User: How does a nanobody grip a site where greasy helix side chains lie beside a charged arginine and loops with exposed backbone? The target is a ribbon-helix-helix domain-containing protein from Elstera.

Target: MPTHPDTRPPRRASPLLSDSTLRCQTVRIGTRRTSLRLEPEMWDALETITRLTGRSLPQVMTDIDLYRQQSSLTSAVRVVILKFFRAAALDSAAPPTHWLDSAIRPPRATPPERQRA

Starting nanobody: QVKLQESGGGLVQPGGSLRLSCASSVPSFGYYNMGWYRQAPGKQRELVAGINALGVPKYADSVKGRFTISRDDAKNTVFLQMNSLTTEDTAVYYCNARRWRKDKEYSYWGQGTQVTVSS

Here is the predicted structure of the unmutated complex.
């Protein structure tokens, strides 16, 4: 048989059954490791963030985890990616580290309402 | 040693056009936010146009719609197309390259190219 009959279909049958387009990578956060599943585009975006800011991926992930509060890590990472590139478009002359810091840290729109002890 | 070399300046009539180029020897050019600044005699140096490492431009209000900044990362070059020039655009134009690493800013300037707009 010159070619295999299992030539992959052009498209996956269902997004529900397969998210083979997700890439799972182990990332370091502080002193621990965790698995993170993100689309390839999100991994590419994180690489761009580390390249432009000069911060390591563990440092970026540690900071996201610190400030994410009740969001899941995956959700917080996607939001930081969105905010970073939005800042690059809207505050385009600022340093990339400023884009990242503003994307990670909570906004200071109101005085911090102190947690009730 | 980092060098930025501007070219394309000169004398032009009002309403004319010039295209400035800035060739760069900075390593990893794609990491840099690039900019064009100008300084007229007796004035402070001012931003004319910037283009960040993601290719997003920013313009001073006085040049919007007339000037276009662009970059070619494969050639390590940033350009400023200047159209509809007026005498108020007469200045020395400087290329700037900035990047940040470990929260430290690295900034480099070219020596400038003269643009003179006169009848």

Expert: It must match nonpolar surfaces while satisfying the polar groups it covers. All structures and binding effects here are model predictions, not experimental findings. Numbering is sequential along each chain, not by antibody convention.

Initially, the binder's CDR1 meets target Arg51, its CDR2 covers target Leu52, Phe85 and Ser92, and its CDR3 reaches target Pro95, Pro96 and, through an Asp103 salt bridge, Arg55. Each variant is compared with the incumbent, the best design so far.

User: What does Y31L in CDR1 do alongside L54F in CDR2?

Expert: The modelled interface deteriorates sharply. Binder Tyr31 rests against target Arg51, and binder Leu54 against target Leu52 and Phe85. The variant has no reliable placement, so neither substitution can be singled out.

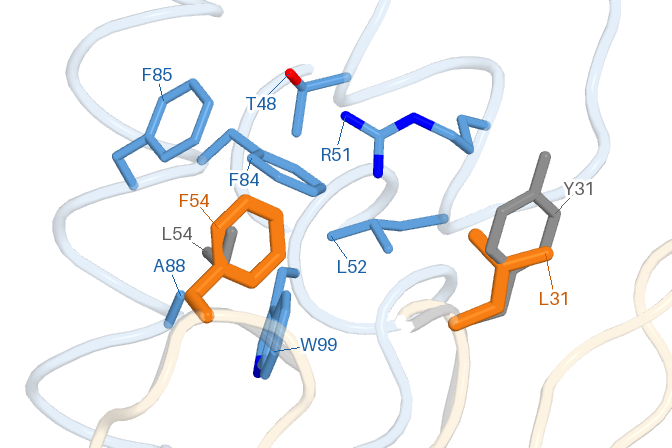
Y31L and L54F overlaid near target Arg51, Leu52 and Phe85, with old side chains gray, new ones orange and target residues blue. The close-ups each come from a single predicted structure, whose polar contacts are dashed; only those that persist from model to model count as bonds in the text.

User: And N52K in CDR2 with W100L in CDR3?

Expert: A large loss is predicted. Binder Asn52 hydrogen-bonds to the target backbone at Ala88 and Ser92, while binder Trp100 lies on target Pro95 and Pro96. Giving up both a compact amide and a broad ring may be why no clear pose emerges.

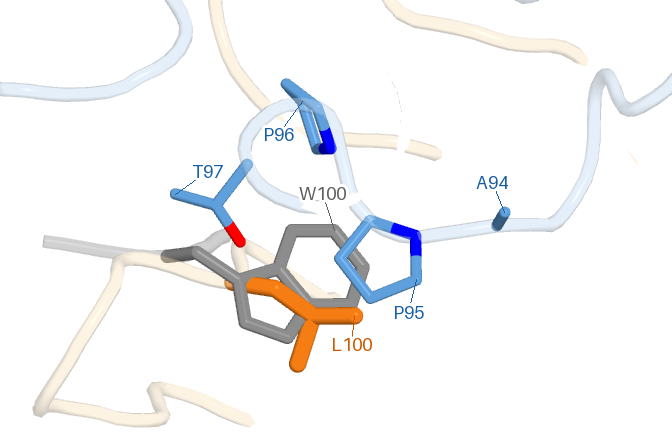
W100L overlaid near target Pro95 and Pro96.

User: What about N52M and V56L, both in CDR2?

Expert: They are expected to hurt badly, leaving the pose uncertain. Methionine cannot reproduce the amide's hydrogen bonds, and leucine may crowd target Ala89 and Ser92, where binder Val56 sits.

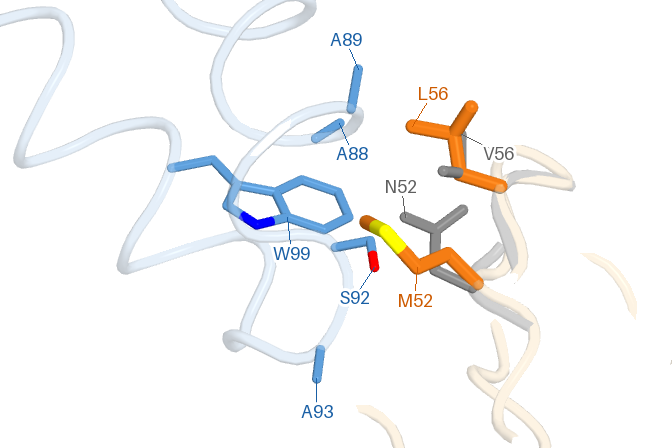
N52M and V56L overlaid near target Ala88, Ala89 and Ser92.

User: Y31D with R101Y in CDR3?

Expert: The modelled interface improves, making this the incumbent. Binder Asp31 keeps tyrosine's contact with target Arg51, adds a salt bridge to it and reaches target Leu52. Binder Arg101 only grazes target Thr53, whereas Tyr101 settles against target Gly54. Binder Lys102 also gains contact with that glycine and a backbone hydrogen bond to target Thr53. Charge pairing plausibly contributes, though the substitutions arrive together.

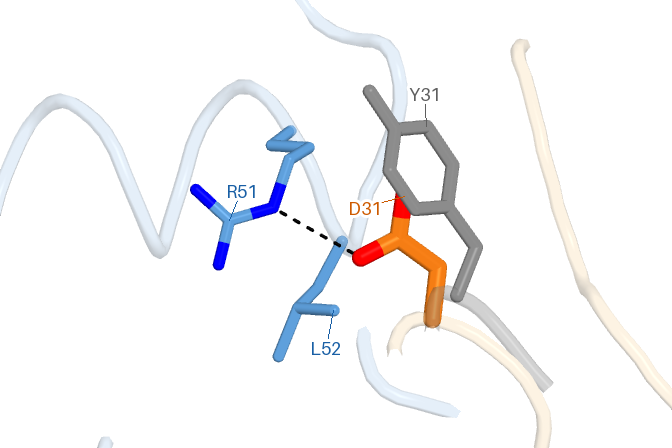
Y31D beside target Arg51 and Leu52.

User: How do D31F and L54W fare?

Expert: They are predicted to be severely damaging, with no dependable pose. Phenylalanine cannot form the salt bridge to target Arg51, and tryptophan may be too bulky beside target Leu52 and Phe85.

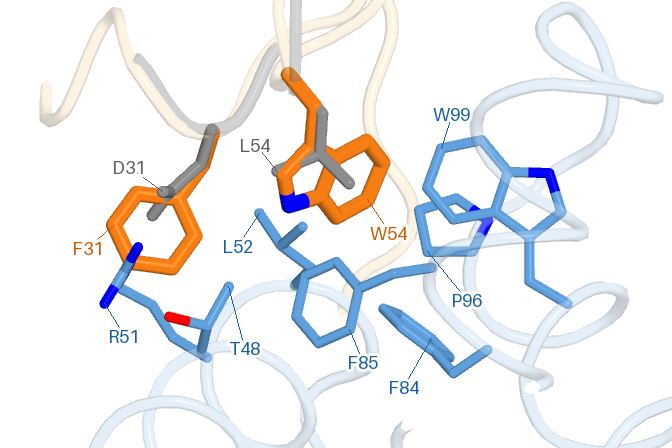
D31F and L54W overlaid near target Arg51, Leu52 and Phe85.

User: A53S in CDR2 with Y101F?

Expert: The predicted loss is large. Binder Phe101 still meets target Gly54, but Ser53 keeps little of alanine's contact with target Leu52, and the binder shifts. A hydroxyl may suit that greasy neighbour poorly.

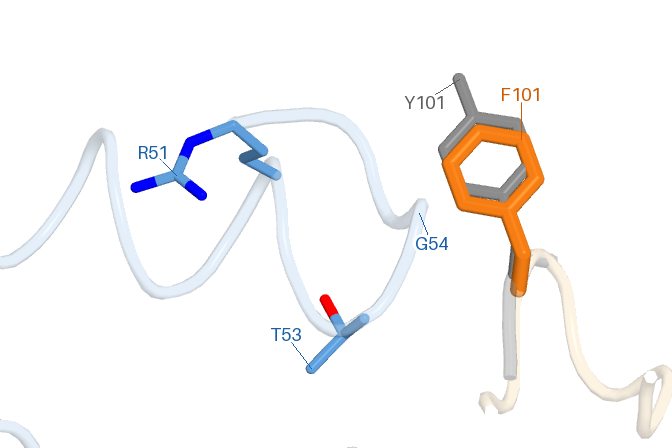
Y101F near target Thr53 and Gly54.

User: What happens with R99I and K102L in CDR3?

Expert: They are predicted to impair binding greatly. Binder Arg99's faint contact with target Arg51 disappears. Binder Leu102 loses lysine's backbone hydrogen bond to target Thr53 and only brushes target Gly54. Leucine has the same backbone groups, so the loop presumably sits differently.

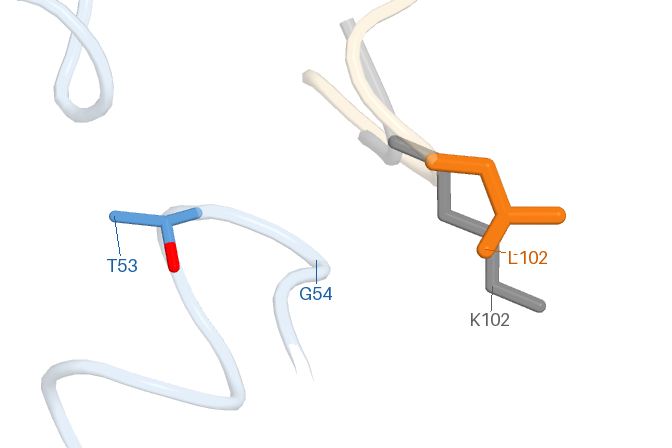
K102L near target Thr53 and Gly54.

User: L54F with W100D?

Expert: The modelled interface deteriorates drastically, and no convincing pose remains. Binder position 54 stays nonpolar for target Leu52 and Phe85, but a small, charged aspartate seems a poor replacement for tryptophan against the target's prolines.

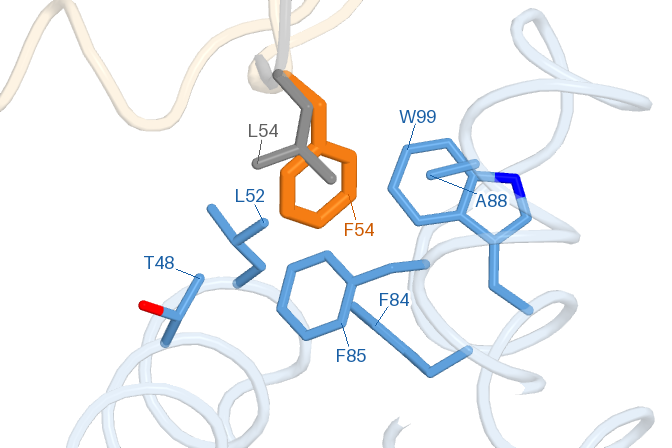
L54F overlaid near target Leu52 and Phe85.

User: D31Y with Y101F?

Expert: This pair is expected to hurt. Binder Tyr31 still touches target Arg51 and Leu52, but a hydrogen bond replaces the salt bridge. Binder Phe101 stays on target Gly54, while binder Ala53 loses target Leu52. The result fits a preference for negative charge at binder position 31, although Y101F may share the cost.

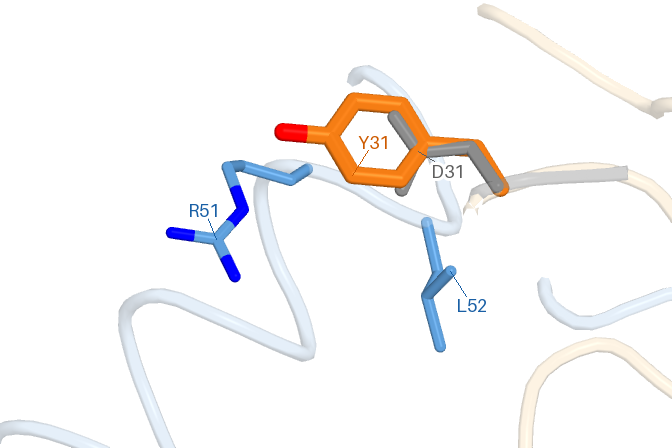
D31Y beside target Arg51 and Leu52.

User: What does N33Q in CDR1 do alone?

Expert: It is predicted to be advantageous and joins the incumbent. Binder Asn33 merely skims target Ser92, Ala93 and Ala94, while Gln33 rests on Ala93 and hydrogen-bonds to its backbone. The extra methylene probably brings the amide within reach. The gain comes despite binder Lys102 no longer packing against target Gly54.

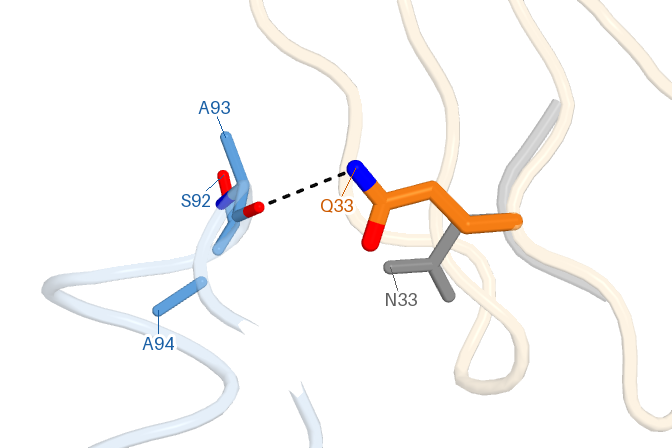
N33Q beside target Ser92, Ala93 and Ala94.

User: N52I with A53Y?

Expert: A heavy loss is predicted, without a trustworthy pose. Isoleucine lacks the amide that bonds to target Ala88 and Ser92, and tyrosine may not fit where alanine meets target Leu52.

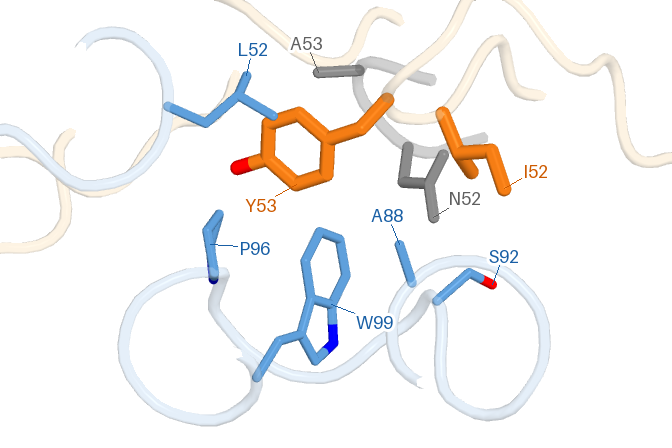
N52I and A53Y near target Leu52, Ala88 and Ser92.

User: L54W with K102L?

Expert: These are expected to hurt greatly, and the placement becomes unreliable. Tryptophan might crowd target Leu52 and Phe85, or leucine might disturb the backbone bond to target Thr53. Each has appeared in another losing pair, but neither alone.

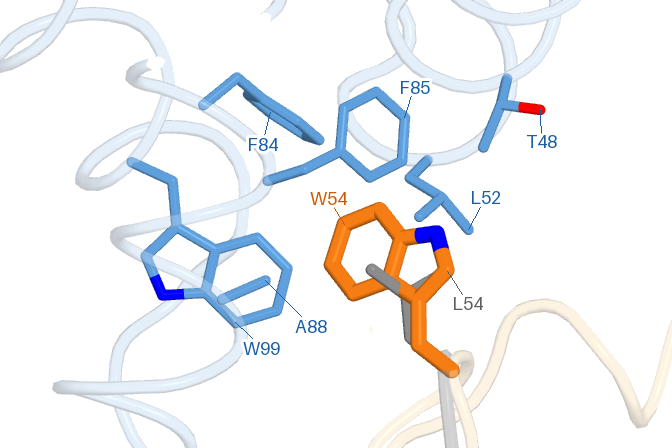
L54W overlaid near target Leu52 and Phe85.

User: L54I with W100Y?

Expert: The modelled interface deteriorates. Binder Ile54 keeps target Phe85 but loses Leu52, and binder Tyr100 keeps target Pro95 but loses Pro96. Binder Lys102 regains target Gly54, apparently too little to offset the thinner nonpolar coverage.

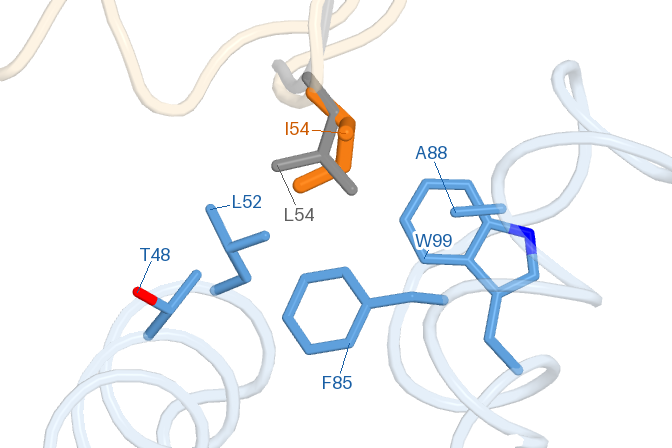
L54I near target Leu52 and Phe85.

User: L54F with D103G in CDR3?

Expert: This pair is predicted to improve binding and is carried forward. Binder Phe54 extends leucine's contacts with target Leu52 and Phe85 to Thr48, Ala88 and Trp99, seemingly filling a hollow. Binder Asp103 has no stable contact by now, whereas Gly103 makes a backbone hydrogen bond with target Gly54, perhaps thanks to its flexibility.

Elsewhere, binder Pro57's backbone bonds to target Ser92, binder Lys58 meets target Ala93 and binder Trp100 reaches target Thr53, though binder Tyr101 largely leaves target Gly54. The earlier losses involving L54F may therefore reflect its partner substitutions or the surrounding sequence.

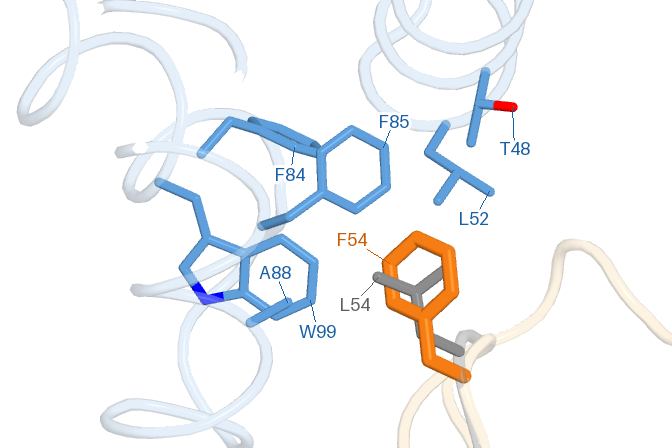
L54F among target Thr48, Leu52, Phe85, Ala88 and Trp99.

User: F54Y with W100Y?

Expert: They are predicted to be very damaging, leaving no credible pose. Tyrosine at binder position 54 would bring a hydroxyl into a mostly nonpolar hollow. The other tyrosine is smaller than binder Trp100, which now spans target Thr53, Pro95, Pro96 and Thr97.

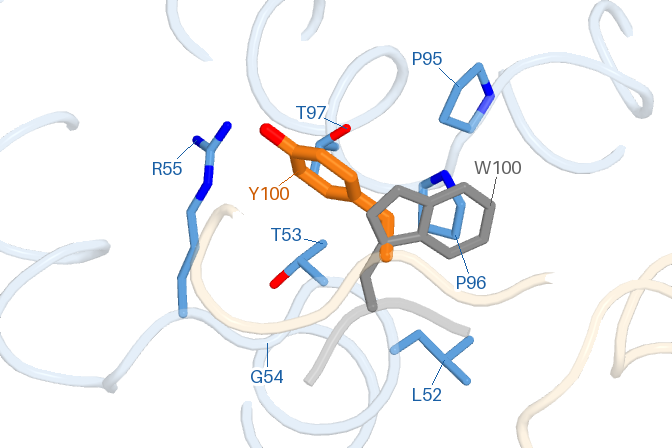
W100Y overlaid near target Thr53, Pro95, Pro96 and Thr97.

User: N52Y with Y101F?

Expert: The modelled interface deteriorates steeply, and the pose is unresolved. Binder Tyr101 hardly contacts target Gly54, so the likelier cause is swapping binder Asn52, bonded to target Ala88 and Ser92 and nestled against Trp99, for a bulky ring.

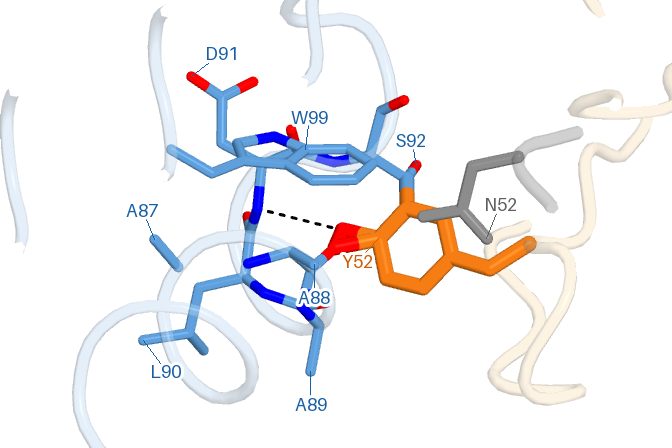
N52Y overlaid near target Ala88, Ser92 and Trp99.

User: Which design comes out best?

Expert: The one carrying Y31D, N33Q, L54F, R101Y and D103G. Its interface is confidently modelled, with a large predicted gain over the start.

Final nanobody: QVKLQESGGGLVQPGGSLRLSCASSVPSFGDYQMGWYRQAPGKQRELVAGINAFGVPKYADSVKGRFTISRDDAKNTVFLQMNSLTTEDTAVYYCNARRWYKGKEYSYWGQGTQVTVSS

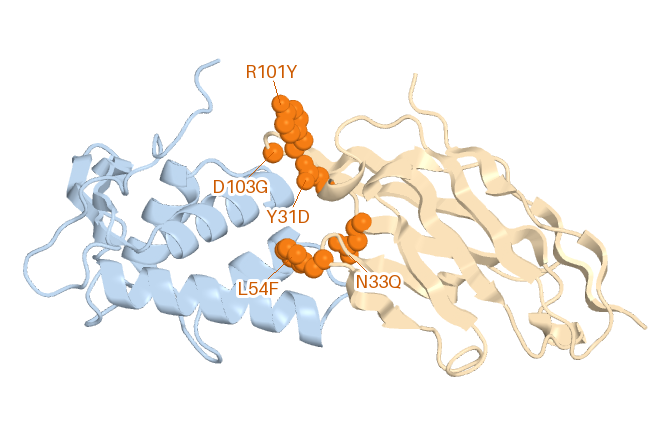
The final complex, with the target pale blue, the binder pale orange and the changed side chains as orange spheres.

User: What does this target want from a binder?

Expert: The predictions favor a nonpolar core: binder Phe54 among target Thr48, Leu52, Phe85, Ala88 and Trp99, flanked by small Ala53 and Val56, with binder Trp100 across the target's prolines. Around it they favor binder Asp31 paired with target Arg51, and amides facing target backbone, namely Gln33 at Ala93 and Ala94, and Asn52 at Ala88 and Ser92. In CDR3, they favor Lys102 and Gly103, whose backbones bond to target Gly54.

They disfavor replacing binder Asn52 or Trp100, putting tryptophan or tyrosine at binder position 54, and making the CDR3 tip greasier. Only N33Q is tested alone, so the other preferences are inferred from paired substitutions.